# Substitutions in an antibody Fv modelled against an HMA domain

An arginine, long and positively charged, stood out from a strand of the target, an HMA domain-containing protein from Bacilli. Glutamates and leucines lay on the same surface.

Target sequence: MAEETIFVNDATSEKPIQEIERLLHQLDGIERVLLDTSDGEIKVEFDDEKISIEQIVNTLKQHNFC

Starting Fv: VH: EVQLVQSGAEVKKPGASVKVSCKASGYTFTSYVMHWVRQAPGQGLEWIGYINPLTGYTTYRRKFQGRVTMTADTSTSTVYMELSSLRSEDTAVYYCARELYTGSFTGAFDYWGQGTLVTVSS VL: DVQVTQSPSSLSASVGDRVTITCRSSQSLRTFDGRNMLSWYLHKPGKAPQLLIYEASKRASGVPDRFSGSGSGTDFTLTISSLQPEDFATYYCQQGYGGTWTFGQGTKVEIK

Folding the sequences together gives this model.
Amino acid sequence: MAEETIFVNDATSEKPIQEIERLLHQLDGIERVLLDTSDGEIKVEFDDEKISIEQIVNTLKQHNFC
Amino acid sequence: EVQLVQSGAEVKKPGASVKVSCKASGYTFTSYVMHWVRQAPGQGLEWIGYINPLTGYTTYRRKFQGRVTMTADTSTSTVYMELSSLRSEDTAVYYCARELYTGSFTGAFDYWGQGTLVTVSS
Amino acid sequence: DVQVTQSPSSLSASVGDRVTITCRSSQSLRTFDGRNMLSWYLHKPGKAPQLLIYEASKRASGVPDRFSGSGSGTDFTLTISSLQPEDFATYYCQQGYGGTWTFGQGTKVEIK
Repeated sequence: MAEETIFVNDATSEKPIQEIERLLHQLDGIERVLLDTSDGEIKVEFDDEKISIEQIVNTLKQHNFC
Repeated sequence: EVQLVQSGAEVKKPGASVKVSCKASGYTFTSYVMHWVRQAPGQGLEWIGYINPLTGYTTYRRKFQGRVTMTADTSTSTVYMELSSLRSEDTAVYYCARELYTGSFTGAFDYWGQGTLVTVSS
Repeated sequence: DVQVTQSPSSLSASVGDRVTITCRSSQSLRTFDGRNMLSWYLHKPGKAPQLLIYEASKRASGVPDRFSGSGSGTDFTLTISSLQPEDFATYYCQQGYGGTWTFGQGTKVEIK
């Protein structure tokens, strides 16, 4: 189990925030997500035996969130 | 000061539903995960699930999947837990509990509501 | 699911005694960054549980110094250095590693 901070683009409205959390939770191994809309910071807790931080970041990049 | 204030005790018949509220104050409501935990008479503490009040994301313990629904209203800083198809074994005190967040996830519950007794009887 | 098991299930002690309660996890609760995700709670009838210790050894705000936690990985201990009359309660360990946030079965501490 690990956690990391990821910075994302344009997370200032409700729809992008809900889409980010939904997208992340579709990935196997994501446990919890908290978002700070004031600075675009996402804290992600994940099972590091199932998924890597690189895979999480790449998924966000593929959807233009970072 | 952080406070979690829950709705009052409920008496229900088997097969009914109950909806318990938990009003938060004294902190930024959307910055903390909210859990629900129950204790049946003579039993230990049992985790039910959590909600992220910013996004509405929920996860539930498997035994409650399909019977429990958690929602949040950010305008009133209130979370709700609805449990359906009630059985006598659902008689318990139900607590909302905030997860302590220090900039890292702690998995610890630092503030609890006062509890809501739900009694399910024929 | 991660299981946590407490020992003993109950104990009797006198005011001033040193009390220890153990909690064993079915798997390691140690995170990648080295934190041990175990919490301890005090619970009295008719009251909400009170957080005592988080991350195995960190005392929660307002908790008296007589409460301390130790351990790592799978084996954890709550210690009350000098039992007080108000410490008569049931104590729970709880894993915060993830998945299902499970509690131990509880340890009832009775004053002799």

Numbering is sequential along each chain. Binder residues are marked VH or VL, and unmarked residues belong to the target. All structures and binding effects were computed, and would need experiments to confirm them. Each mutant was compared with the incumbent, the best design up to that point.

## 1. VH asparagine 52 to tyrosine

VH Asn52, in CDR-H2, hydrogen-bonded to the target's Glu21 and the backbone of its Val33. With the starting design as the baseline, tyrosine kept predicted affinity about the same.

The ring lay against Leu34 and Leu35, and a hydrogen bond formed to the Leu35 backbone. These gains apparently offset the loss of the original bonds and some neighbouring packing. Asparagine was retained.

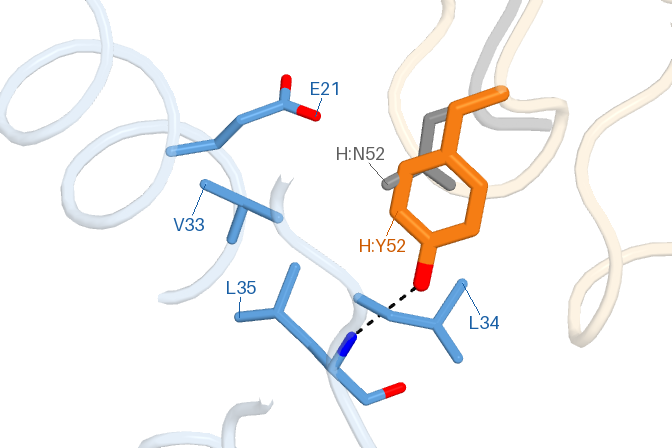
VH asparagine 52 (gray) to tyrosine (orange), with target Glu21, Val33, Leu34 and Leu35 in blue. In every panel, a dashed line is a polar contact in that particular model; the text goes by what most predictions agree on, which may be fewer bonds.

## 2. VH phenylalanine 105 to glutamate

VH Phe105, in CDR-H3, covered the strand segments Arg32 to Leu34 and Lys43 to Glu45, while its backbone hydrogen-bonded to Glu3. When introduced here, glutamate severely impaired predicted binding and was rejected.

No reliable pose emerged. The substitution probably removed a broad nonpolar contact and placed negative charge near Glu3 and Glu45.

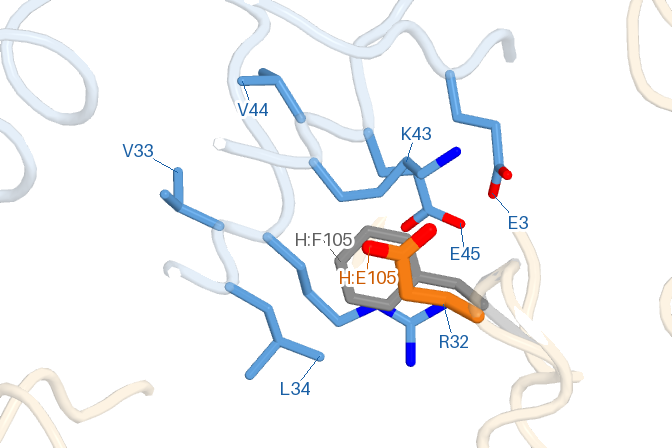
VH phenylalanine 105 to glutamate, overlaid on the earlier pose, with target Glu3, Arg32, Leu34, Lys43 and Glu45.

## 3. VH glutamate 99 to aspartate

VH Glu99, in CDR-H3, formed a salt bridge with the target's Arg32. For the aspartate mutant, computed affinity fell far below the incumbent's, and glutamate stayed.

The complex could not be modelled with confidence. Aspartate keeps the charge but is one methylene shorter, which suggested that the salt bridge depended on reach.

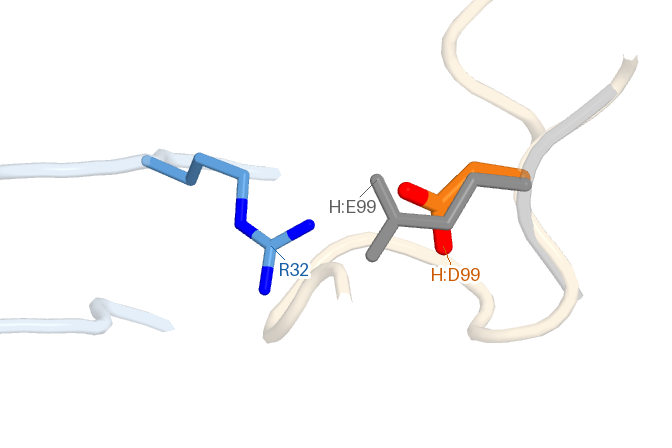
VH glutamate 99 to aspartate, overlaid on the earlier pose, with target Arg32.

## 4. VH glutamate 99 to tyrosine

The same partner of Arg32 was next replaced by an aromatic residue. With tyrosine in place, contact with the target was expected to weaken greatly, and the mutant was set aside.

Its pose was uncertain. Tyrosine offers length without charge, and aspartate charge without length, so the position probably needed both.

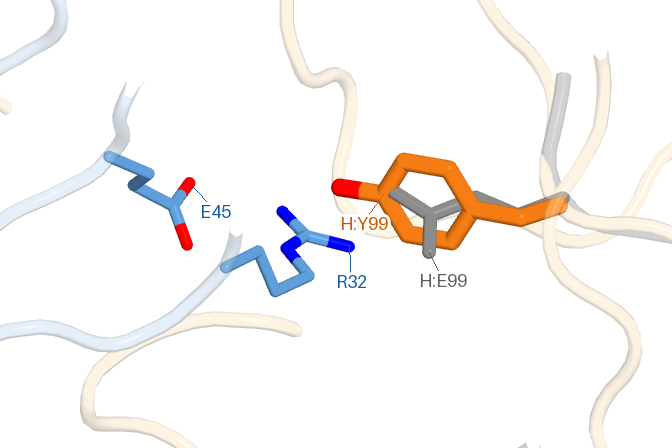
VH glutamate 99 to tyrosine, overlaid on the earlier pose, with target Arg32 and Glu45.

## 5. VH valine 33 to phenylalanine

VH Val33, in CDR-H1, rested against Leu34. Phenylalanine gave a predicted affinity that was greatly improved, and this mutant became the incumbent.

The ring kept the Leu34 contact and also reached Arg32, probably filling space that valine had left open. Elsewhere, VH Phe105 traded contact with target Val33 for Glu3, and VL Gly99 lost a backbone hydrogen bond to Glu31, although it reappeared in later models.

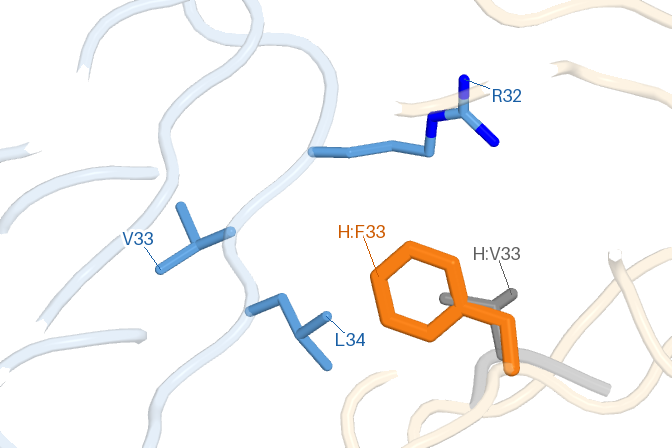
VH valine 33 to phenylalanine, with target Arg32, Val33 and Leu34.

## 6. VH threonine 55 to tryptophan

VH Thr55, in CDR-H2, touched the helical residue Glu21 and hydrogen-bonded to it. Relative to the new incumbent, tryptophan lowered modelled affinity and was not kept.

The indole contacted target Ile17, Glu21, Val33 and Leu35, but the Glu21 hydrogen bond disappeared, as did one between VH Tyr57 and His25. Wider packing apparently could not repay these polar losses.

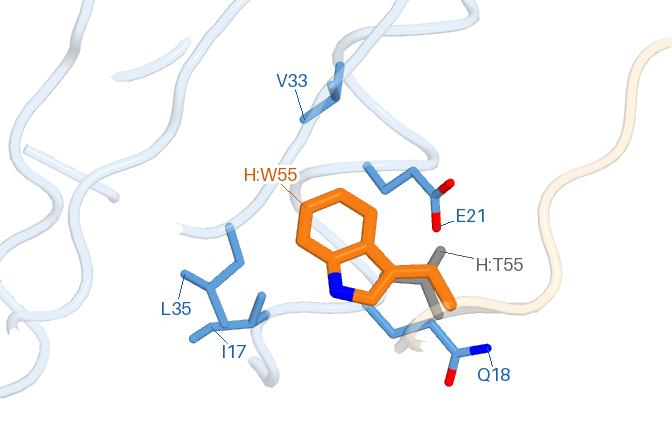
VH threonine 55 to tryptophan, with target Ile17, Gln18, Glu21, Val33 and Leu35.

## 7. VH serine 104 to histidine

VH Ser104, in CDR-H3, hydrogen-bonded to Glu3. Introducing histidine sharply impaired predicted binding, so serine remained.

No dependable structure was available to explain the result. An imidazole may have been too bulky where a small hydroxyl had fitted.

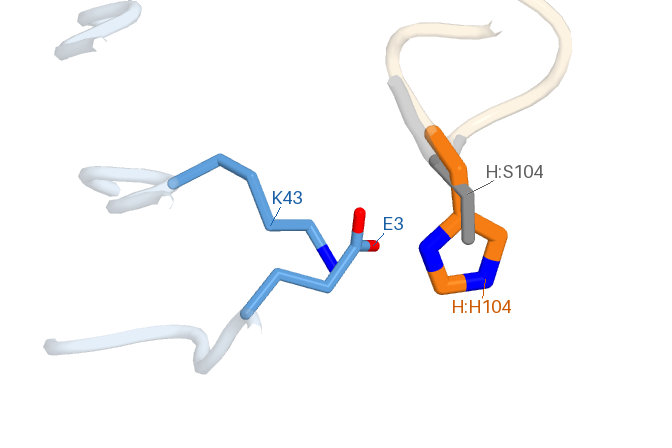
VH serine 104 to histidine, overlaid on the earlier pose, with target Glu3 and Lys43.

## 8. VL phenylalanine 32 to serine

VL Phe32, in CDR-L1, lay against Ala2 and Asp48 and shared a backbone-to-backbone hydrogen bond with Met1. For the serine mutant, predicted affinity rose, and the substitution was carried forward.

Serine preserved the backbone bond and the Ala2 contact, while adding hydrogen bonds to Asp48 and the Met1 backbone. A hydroxyl seemed to suit these polar groups better than a phenyl ring had.

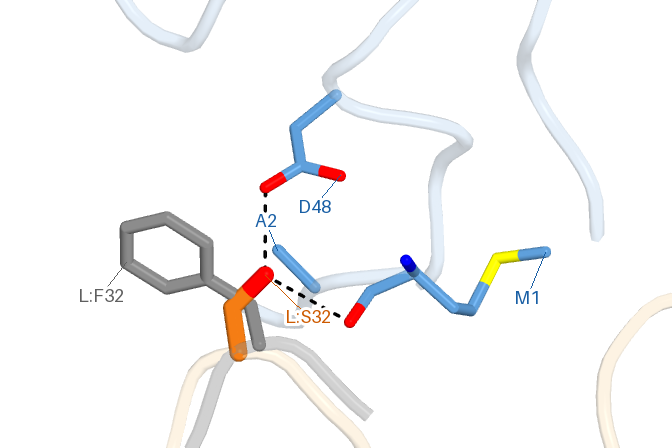
VL phenylalanine 32 to serine, with target Met1, Ala2 and Asp48.

## 9. VL tryptophan 101 to phenylalanine

VL Trp101, in CDR-L3, leaned against Arg32. With phenylalanine substituted, binding was expected to persist almost unchanged, and the incumbent stood.

The smaller ring only grazed the arginine, suggesting that close packing from this position contributed little.

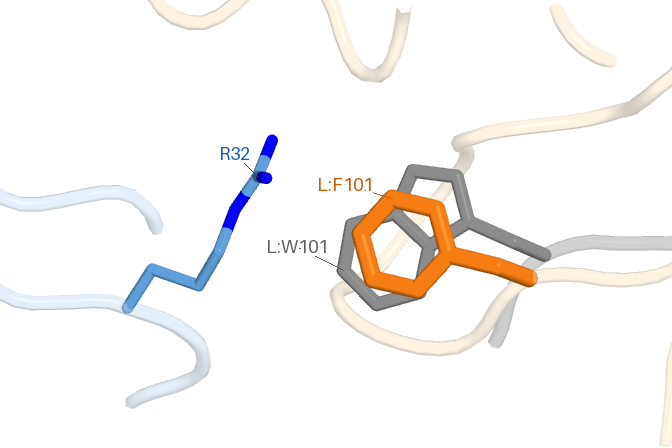
VL tryptophan 101 to phenylalanine, with target Arg32.

## 10. VL methionine 37 to lysine

VL Met37, in CDR-L1, made no consistent contact with the target. On substitution with lysine, computed affinity improved, giving a new incumbent.

Lysine formed a salt bridge with Glu45. VL Thr31 also met Met1, and the VH Thr55 backbone hydrogen-bonded to Gln18. These gains probably outweighed the like charges now close together: the lysine near Arg32, and VL Asp33 near Glu3.

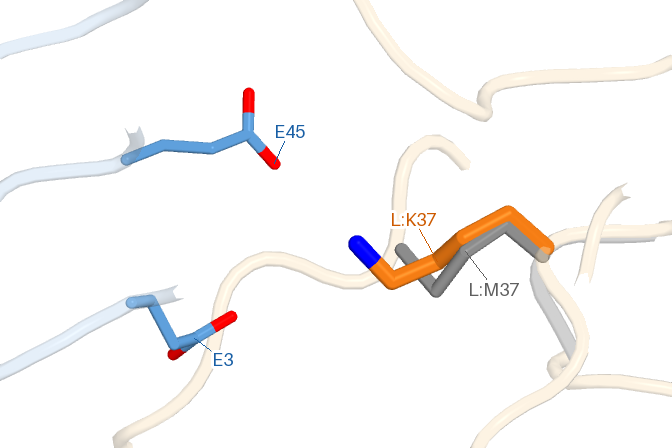
VL methionine 37 to lysine, with target Glu3 and Glu45.

## 11. VL leucine 29 to isoleucine

VL Leu29, in CDR-L1, had no lasting partner on the target. Isoleucine gave a predicted affinity that was essentially conserved, and it was not adopted.

The isomer likewise formed no stable contact. Small changes elsewhere may have cancelled: VL Thr31 and VL Gly99 lost their contacts, but VL Asp33 no longer sat near the like-charged Glu3.

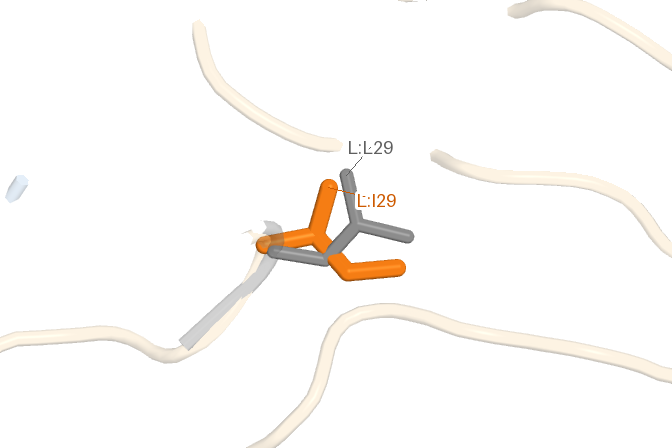
VL leucine 29 to isoleucine, with no target residue near enough to draw.

## 12. VH phenylalanine 105 to glutamate

In the current incumbent, VH Phe105 touched Glu3, Arg32, Leu34 and Lys43 to Glu45, and retained its backbone bond to Glu3. Against this baseline, glutamate lowered predicted affinity drastically and was discarded.

As before, the pose was unreliable. The intervening substitutions had apparently not made a carboxylate acceptable on this surface.

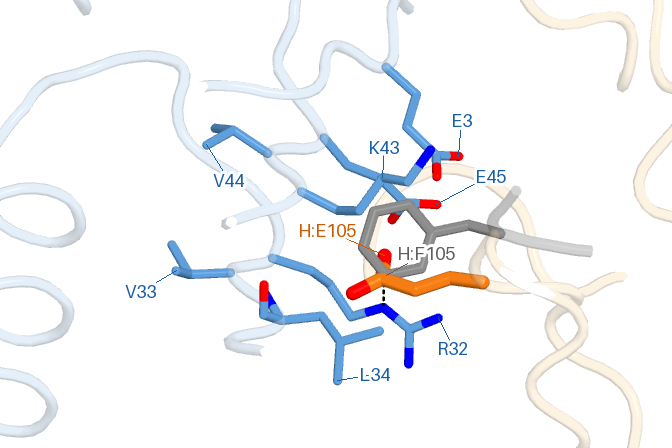
VH phenylalanine 105 to glutamate, with target Glu3, Arg32, Leu34, Lys43 and Glu45.

## 13. VL glycine 98 to alanine

VL Gly98, in CDR-L3, lightly brushed Met1, Glu31 and Glu45. When introduced, alanine had no appreciable effect on modelled binding, and glycine was kept.

Alanine made only glancing contact with Met1 and Glu31, so its methyl group seemed to add little. VL Thr31 lost its Met1 contact and VL Gly99 its bond to Glu31, without evident cost.

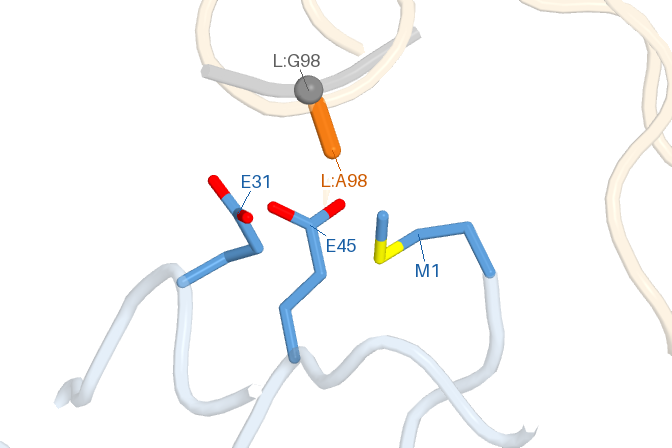
VL glycine 98 to alanine, with target Met1, Glu31 and Glu45.

## 14. VL tryptophan 101 to phenylalanine

VL Trp101 still lay against Arg32, now with VL Lys37 near that arginine too. For the phenylalanine mutant, predicted affinity stayed about level, leaving the incumbent in place.

The ring again scarcely reached Arg32, and VH Thr55 lost its bond to Gln18. Agreement between the two backgrounds suggested that either aromatic residue could serve.

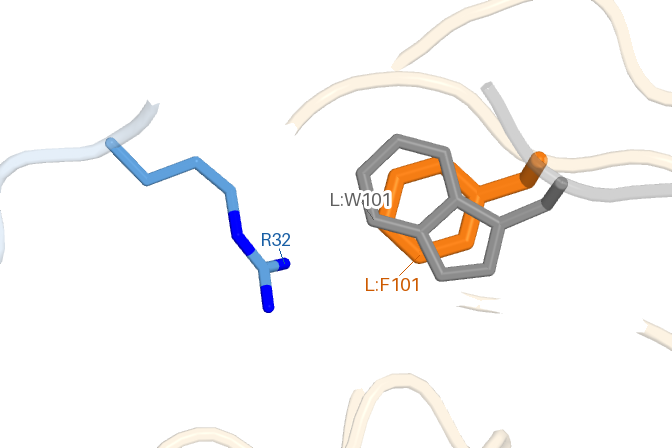
VL tryptophan 101 to phenylalanine, beside target Arg32.

## 15. VL serine 32 to alanine

VL Ser32 hydrogen-bonded to Asp48 and the Met1 backbone and touched Ala2. With alanine there, binding was expected to remain much the same, and serine was retained.

The hydroxyl's bonds vanished, while the backbone bond and Ala2 contact survived. VH Phe105 lost contact with Val44, and VL Lys37 no longer approached Arg32. Serine's earlier advantage may therefore have owed more to removing the bulky ring than to adding hydrogen bonds.

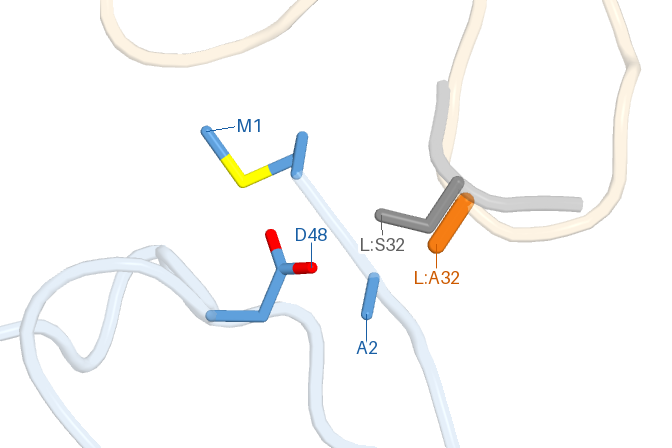
VL serine 32 to alanine, with target Met1, Ala2 and Asp48.

## 16. VH phenylalanine 105 to methionine

VH Phe105 spanned Glu3, Arg32, Leu34 and Lys43 to Glu45. Methionine gave a computed affinity that was roughly conserved, and it did not displace the incumbent.

It kept the backbone bond to Glu3 and all the packing except that with Leu34 and Val44. VH Ser104 and VL Gly99 lost their hydrogen bonds, while CDR-H2 gained contacts with Glu14, Ile17 and Gln18. Considered alongside glutamate, methionine implied that nonpolar bulk mattered more here than aromaticity.

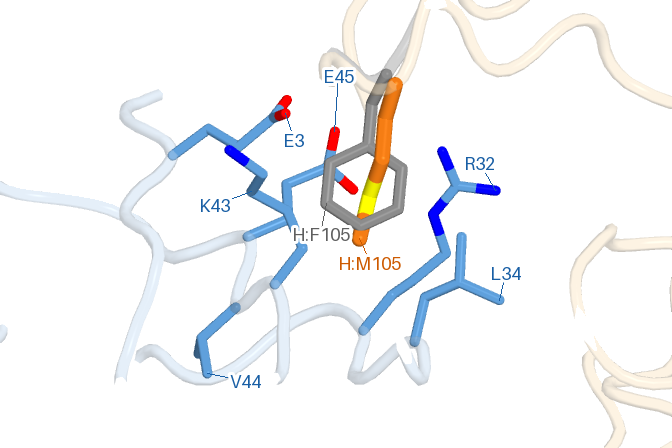
VH phenylalanine 105 to methionine, with target Glu3, Arg32, Leu34, Lys43, Val44 and Glu45.

## What the target wanted from a binder

The best design was mutant 10, which combined VH valine 33 to phenylalanine, VL phenylalanine 32 to serine and VL methionine 37 to lysine. Its interface was modelled with confidence, and its predicted binding far surpassed that of the starting Fv.

Final Fv: VH: EVQLVQSGAEVKKPGASVKVSCKASGYTFTSYFMHWVRQAPGQGLEWIGYINPLTGYTTYRRKFQGRVTMTADTSTSTVYMELSSLRSEDTAVYYCARELYTGSFTGAFDYWGQGTLVTVSS VL: DVQVTQSPSSLSASVGDRVTITCRSSQSLRTSDGRNKLSWYLHKPGKAPQLLIYEASKRASGVPDRFSGSGSGTDFTLTISSLQPEDFATYYCQQGYGGTWTFGQGTKVEIK

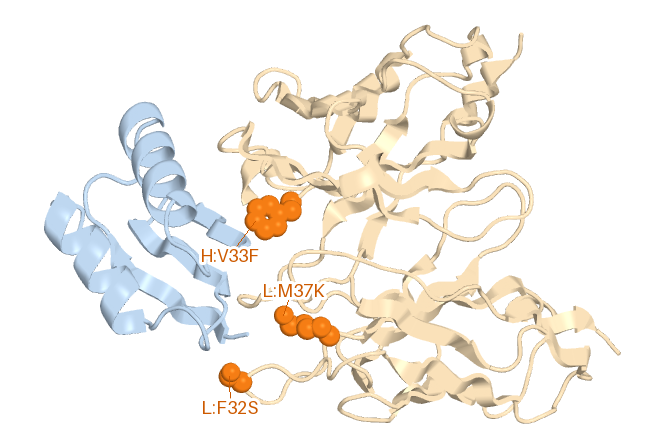
The final complex, with the target pale blue, the binder pale orange and side chains that differ from the start as orange spheres.

The predictions favoured an interface centred on Arg32 and the surrounding strands: glutamate at VH 99 for charge and reach, phenylalanine at VH 33 to span Arg32 and Leu34, and a large nonpolar side chain at VH 105. Around this centre, they favoured small hydroxyl-bearing residues at VH 55 and VH 104, a small residue at VL 32, and lysine at VL 37 to pair with Glu45.

They disfavoured a shorter or uncharged partner for Arg32 at VH 99, negative charge at VH 105, and bulky rings at VH 55, VH 104 and VL 32.